Scientist: How does a small protein hold on to a surface where greasy side chains sit among histidines and arginines, spread over both helices and loops? That is the problem posed by this site on a DinB family protein from Heyndrickxia.

The target sequence is: MIESEKMMNNWLRHRKITEQLVDIPMKDEDLTFKPWEGAMTLGELFLHIVYWNDTFVSLVKNKEFMPPNIPVCTNVDELRSIVKKVTRITKEKYRLITDLDISSSLQMGNFAGSGGTFLTIMYDHEIHHKGQLFVYLRLLGKEKLPFFRDYK

The starting design, a 92-residue minibinder, is: GKKMSREEVLKELREYLEEMAEKLELSEEERKYMQKVYEDLARNPLLEKLFKVLKVEVKEAMKEAPSAEDKKEAFLFILSAMAGLEPGAKKQ

Predicted starting complex, target first:
Amino acid sequence: MIESEKMMNNWLRHRKITEQLVDIPMKDEDLTFKPWEGAMTLGELFLHIVYWNDTFVSLVKNKEFMPPNIPVCTNVDELRSIVKKVTRITKEKYRLITDLDISSSLQMGNFAGSGGTFLTIMYDHEIHHKGQLFVYLRLLGKEKLPFFRDYK
Amino acid sequence: GKKMSREEVLKELREYLEEMAEKLELSEEERKYMQKVYEDLARNPLLEKLFKVLKVEVKEAMKEAPSAEDKKEAFLFILSAMAGLEPGAKKQ
Repeated sequence: MIESEKMMNNWLRHRKITEQLVDIPMKDEDLTFKPWEGAMTLGELFLHIVYWNDTFVSLVKNKEFMPPNIPVCTNVDELRSIVKKVTRITKEKYRLITDLDISSSLQMGNFAGSGGTFLTIMYDHEIHHKGQLFVYLRLLGKEKLPFFRDYK
Repeated sequence: GKKMSREEVLKELREYLEEMAEKLELSEEERKYMQKVYEDLARNPLLEKLFKVLKVEVKEAMKEAPSAEDKKEAFLFILSAMAGLEPGAKKQ
């Protein structure tokens, strides 16, 4: 198994949980919840995860940083559709990443690193914000949540 | 009713974090990070609710994590989630 496939499989174990979280029973008004002034809302947090992780993968694939254009979403069915669509797009891009792409030197603003470094950032970013999704949902009183991590 | 003062919640949070740090054998660097999370939580108006969420999430993660290293990693990730409840306008 090439290095990019191992990294992608590790990331997908966490994205699967993110997708399970967006599918829990929610109301449209839940998407506007935020724990304090200045925080992202729940809807914004879901979109932040999927669009920024797509952006990291796109940077590694295309060798150029393009900031994401993150939509505003206040409807649960629409959010679920977006998460599913962006996840599919990100997976298609990730499958095209080669070991050469991983070793490439890349720039994102003032931050420079290898393609592998940016994929590690993407992985960490998924897990970090997925953890925040659990916090948000617990604060909203949601009790039937998937396990935080897939150890299989 | 019986409500805990903010000071009582902070005391319990410090004790909980110290217990977890010892149990999971956190390094000095990891303990410094835990202290930063504590300081963020200490300033948060939802302190008591977030502490309850932290305990629930850590408890569930500890049940599922198969090794000591996985348990430590889970704890640190949950701490990271508590610290990162700031607006995510920019990532590096």

Colleague: All the structures and binding outcomes we discuss are computed, not measured. The starting design is our first running best, and the prediction cannot place it reliably on the target.

Scientist: Is the binder edit P87L good or bad for binding?

Colleague: Neither, by prediction. The leucine, in a binder loop, only grazes target W36, and there is no reliable proline placement to compare it with. The start remains the running best.

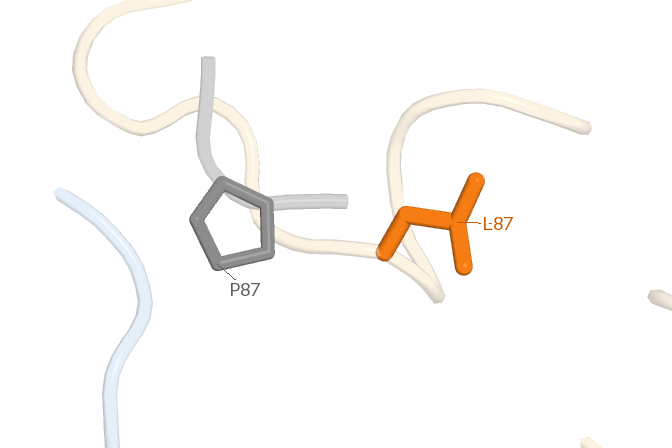
P87L with the old binder laid onto the new pose, the old side chain gray and the new orange; target residues, blue in close-ups, are too distant to appear here. These views use one predicted model apiece and draw its polar contacts as dashes; the text counts only contacts that most of the models share.

Scientist: I'm deciding whether to order the L85I mutant. Does it bind better or worse than the running best?

Colleague: It is predicted to bind about the same. Moving the branch point of this loop side chain leaves the binder's placement unresolved, so L85 stays.

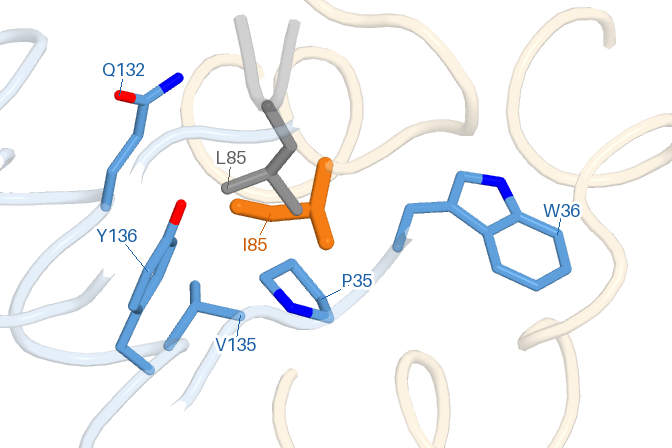
L85I with target P35, W36, Q132, V135 and Y136.

Scientist: Explain what N44L, V53E and E64K do together.

Colleague: They impair predicted binding and are dropped. A binder loop gains a hydrophobic residue, while helix 3 gains one charge and has another reversed. Neither design docks convincingly, so contacts cannot tell us which edit is responsible.

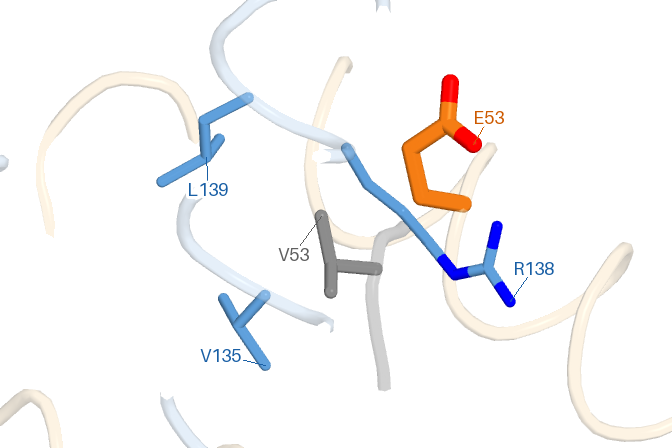
V53E with target V135, R138 and L139.

Scientist: How would you characterise the impact of E57L on the bound state?

Colleague: The modelled bound state is greatly stabilised. The binder now takes a definite position, with L57 on helix 3 resting against target F134. Burying a carboxylate beside a phenyl ring is costly, whereas leucine sheds water readily, which probably explains the gain. This mutant becomes the running best.

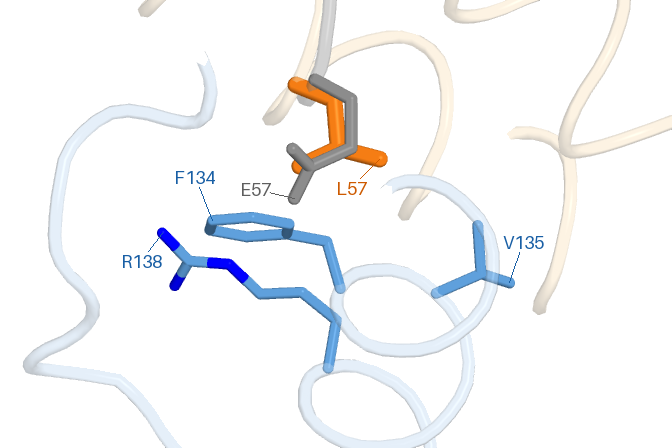
E57L with target F134, V135 and R138.

Scientist: Is L46F good or bad for binding?

Colleague: Bad, in the prediction. Either side chain in this binder loop lies against target P35. The mutant even adds hydrogen bonds from binder S80 to target H128 and from the binder's L85 backbone to target W36, so the contacts don't explain the loss. L46 stays.

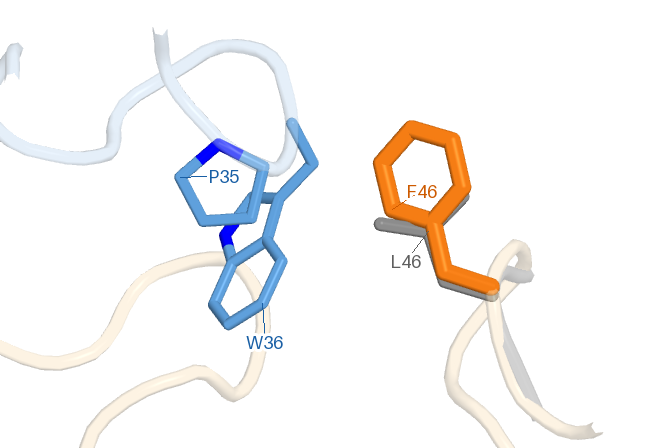
L46F with target P35 and W36.

Scientist: Would an E86D mutant bind better or worse?

Colleague: About the same, as computed, so it isn't kept. Binder loop residue E86 makes a backbone hydrogen bond to target W36, which the shorter aspartate only brushes. A new hydrogen bond between binder S80 and target H128 may compensate.

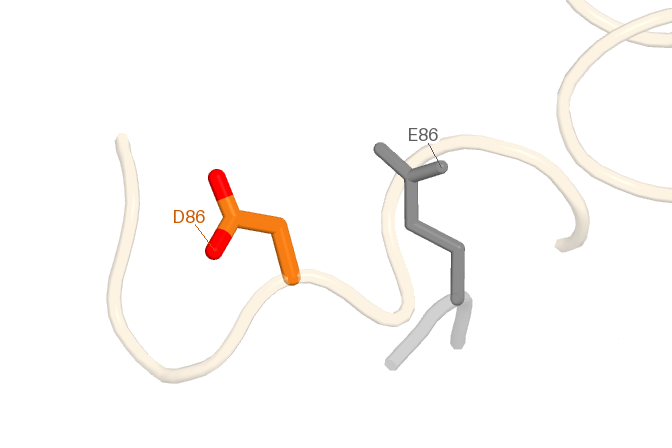
E86D with the old binder laid onto the new pose and no target residue near enough to draw.

Scientist: What do F77E, E86Y and K91Y do to binding?

Colleague: They enhance predicted binding, and all are carried forward. On binder helix 4, F77 lies against target I127 and F148; E77 keeps I127 and exchanges F148 for packing and a salt bridge with target R149. Binder Y86 retains the backbone bond to target W36. In the same loop, K91 hardly reaches target H48, whereas Y91 nestles against target A39, M40 and Q132 and hydrogen-bonds to Y136.

Elsewhere, binder E60 meets target F147 and binder S80 bonds to target H128, while binder A81 and L85 lose their packing on target Q132 and Y136, respectively. The charge pair and the tyrosine's new contacts are plausible contributors, but this mutant cannot separate them.

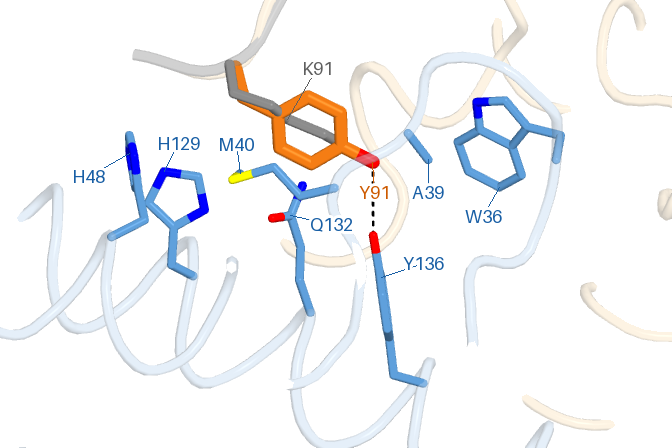
K91Y with target W36, A39, M40, H48, H129, Q132 and Y136.

Scientist: How does N44T affect the bound state?

Colleague: It is predicted to stabilise it, giving a new running best. In this binder loop, N44 leans on target W36, while threonine scarcely meets it. However, binder L46, K49 and L85 gain contacts with target W36, L139 and V135, respectively. The benefit may be indirect, with threonine letting other side chains settle onto hydrophobic surface.

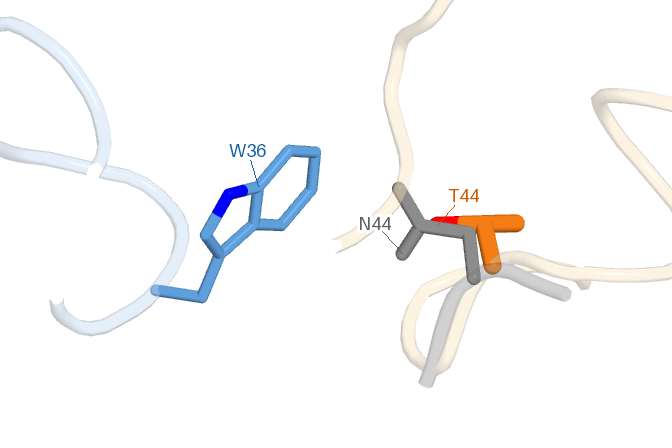
N44T with target W36.

Scientist: Good or bad for binding: P87A?

Colleague: Bad, according to the prediction. Binder P87 now sits against target W36, and alanine makes no lasting contact. Other contacts shift both ways: binder V53 gains target L139, for example, while binder K49 loses it. Proline's ring suits an aromatic face, which may be what is missed. P87L makes little difference in the start, but there the binder has no settled position to disturb. P87 stays.

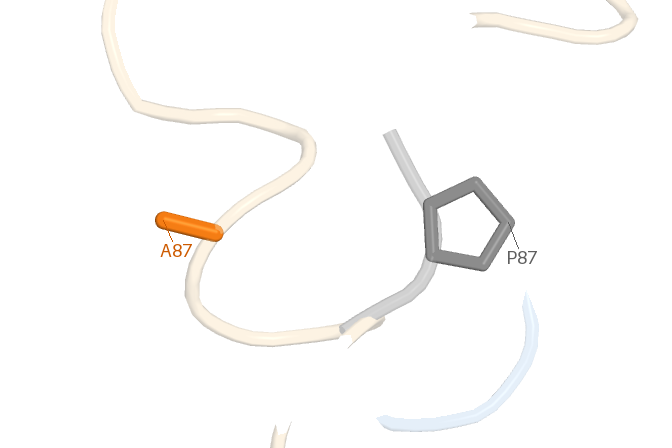
P87A with the old binder laid onto the new pose and no target residue near enough to draw.

Scientist: Suppose I order A65L, A74S and A81S together. Better or worse than the running best?

Colleague: Far worse; predicted binding drops sharply, and none is kept. Binder loop residue 65 keeps target Y151 and adds F147. On helix 4, residue 74 still only skims target F148 and R149, and residue 81 still meets target G131. Binder D70 and E77 lose their packing on target Y151 and R149, respectively. Leucine may displace that target loop, or the serines may weaken the helix and bury polar groups, but no edit can be singled out.

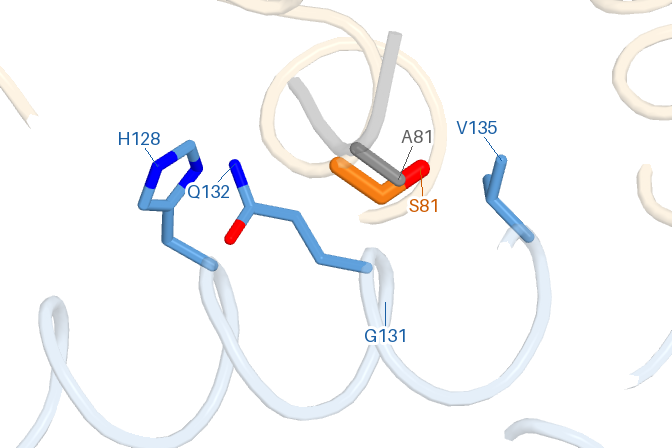
A81S with target H128, G131, Q132 and V135.

Scientist: Explain what Y86S does to binding.

Colleague: It impairs modelled binding, so Y86 stays. Both loop residues make only glancing contact with target W36. Binder Y91 gains W36, but binder L46 loses it, and binder K49 loses target L139. Perhaps the tyrosine helps position the binder's other side chains.

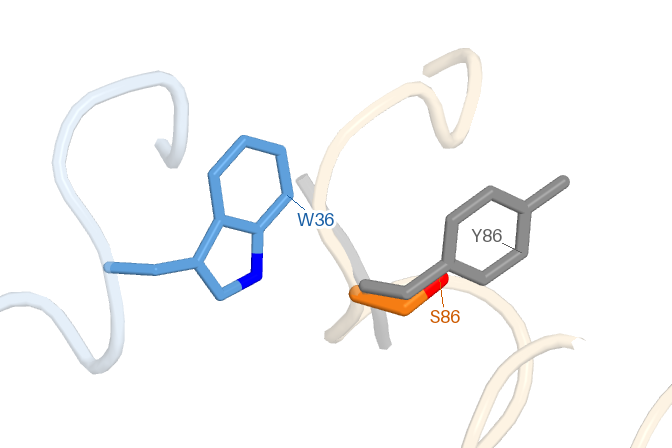
Y86S with target W36.

Scientist: What is the impact of Q92L on the bound state?

Colleague: Its computed stability is essentially unaltered, and Q92 stays. The binder's terminal residue makes a backbone hydrogen bond to target H129, extended to H48 and H125 with leucine. Because these bonds use the main chain, the side chain probably matters little.

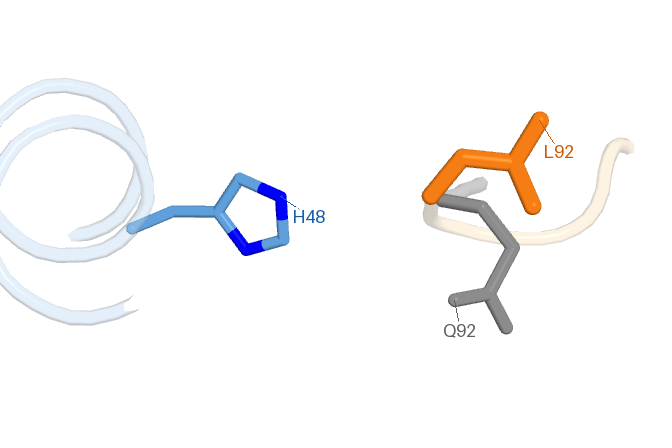
Q92L with target H48.

Scientist: Is Y86E good or bad?

Colleague: Bad for predicted binding, and it is dropped. Glutamate, like tyrosine, only brushes target W36, but binder K49 loses target L139 and binder L85 loses target Q132. This reverses one edit from the earlier trio, so it shows that tyrosine contributes in the present background, probably indirectly.

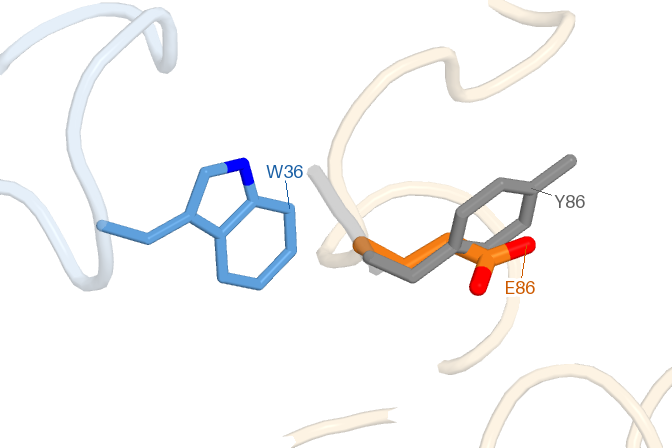
Y86E with target W36.

Scientist: Would a mutant with L46Q, P66A and Y86I bind better or worse?

Colleague: It is expected to bind far worse, so the running best stands. Binder L46 rests on target P35 and W36; glutamine keeps W36 and hydrogen-bonds to the P35 backbone. In another binder loop, P66 lies against target Y151, a contact alanine gives up. Binder residue 86 remains marginal at W36. Some contacts appear elsewhere, but binder S80 loses its backbone bond to target H128, and binder Y91 loses target M40. Removing the proline and tyrosine rings may both cost something, though the edits' shares are unknown.

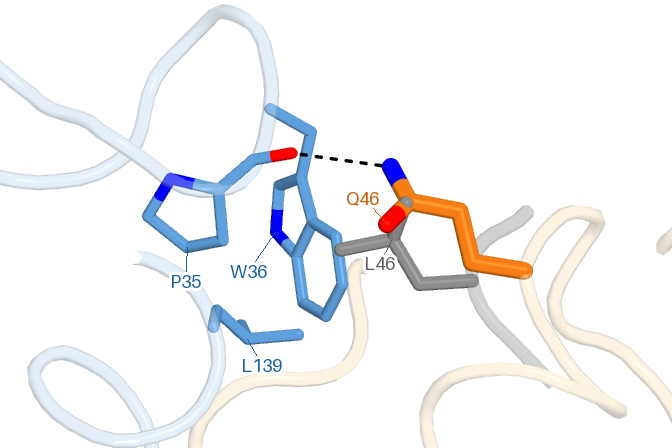
L46Q with target P35, W36 and L139.

Scientist: What does A83E do to binding?

Colleague: It enhances predicted binding and joins the running best. Both alanine and glutamate in this binder loop sit at the fringe of target H128 and Q132, so the contacts don't explain the gain. Glutamate may simply suit a polar edge where it can stay hydrated.

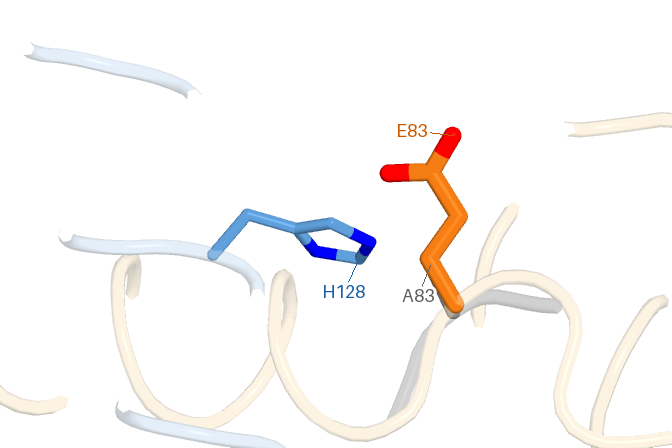
A83E with target H128.

Scientist: How would you characterise the bound state with A74F?

Colleague: About as stable as before, by prediction, so A74 stays. This helix 4 alanine now meets target F148, while phenylalanine spreads across F147, F148, R149 and Y151. Binder Q92 gains a backbone bond to target H48, but binder A65 loses target Y151. The ring may partly replace existing packing instead of adding to it.

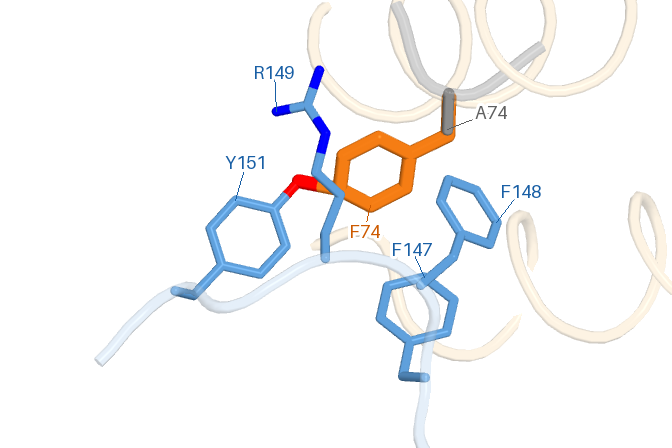
A74F with target F147, F148, R149 and Y151.

Scientist: Good or bad for binding: V53I?

Colleague: Good, as modelled, and it is kept. On binder helix 3, valine touches target V135 and R138; isoleucine keeps both and reaches L139. Binder L46 loses target P35 and binder L50 loses L139, yet the extra carbon apparently fills this largely hydrophobic patch better. That fits the poorer prediction for the mutant containing V53E, although that one carries other edits too.

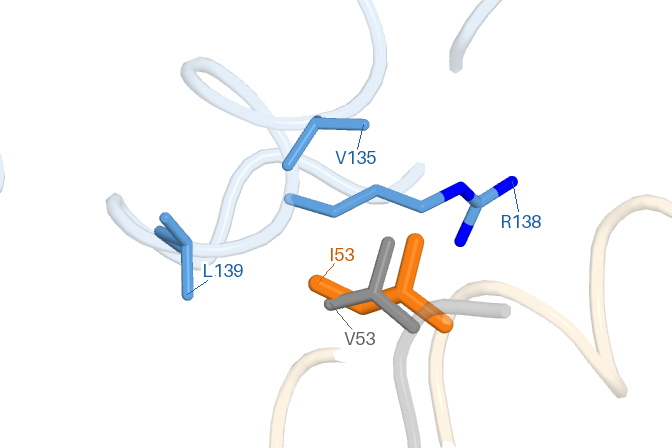
V53I with target V135, R138 and L139.

Scientist: Which design is best overall?

Colleague: The one carrying N44T, V53I, E57L, F77E, A83E, E86Y and K91Y. It is predicted to bind far better than the start, with a confidently modelled interface.

Its sequence is: GKKMSREEVLKELREYLEEMAEKLELSEEERKYMQKVYEDLARTPLLEKLFKILKVLVKEAMKEAPSAEDKKEAFLEILSAMEGLYPGAKYQ

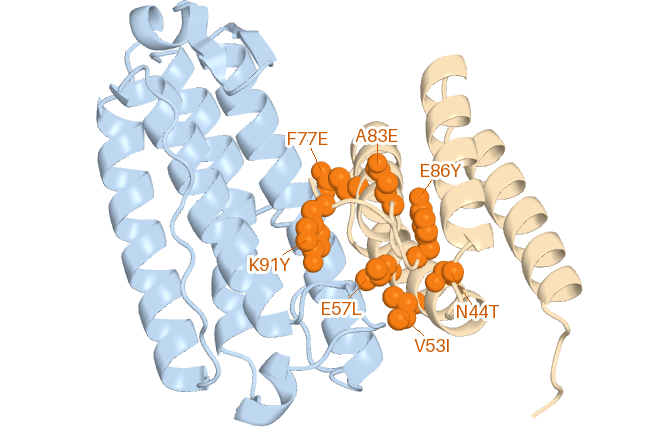
The whole final complex, with the target pale blue, the binder pale orange and side chains that differ from the start as orange spheres.

Scientist: So what does this target want from a binder?

Colleague: The predictions favor aliphatic side chains on binder helix 3: isoleucine at 53 against target V135, R138 and L139, and leucine over glutamate at 57. E57L is the only single edit with a large predicted gain, although L57 is not among the final model's steady contacts.

They also favor nonpolar cover for the target's aromatic loop residues. Binder P45, L46, L85 and P87 gather around target W36; binder A61, A74 and I78 meet target F148; and binder A65 and P66 meet target Y151. Binder Y91 rests on target M40, and the small binder A81 fits against target G131.

Around that packing, the favored design pairs binder E60 with target R138, and binder E73 and E77 with target R149. Binder S80 hydrogen-bonds to target H128, and the binder's terminal backbone bonds to target H48, H125 and H129, though no mutant isolates the worth of these polar links. Binder T44, E83 and Y86 are favored despite little direct contact.

The predictions disfavor phenylalanine at binder position 46, alanine at 87, and serine or glutamate at 86. They count most heavily against two combinations: A65L with A74S and A81S, and L46Q with P66A and Y86I. Nor do they reward bulk for its own sake: phenylalanine at 74 touches more of the target than alanine does, with no gain in predicted binding.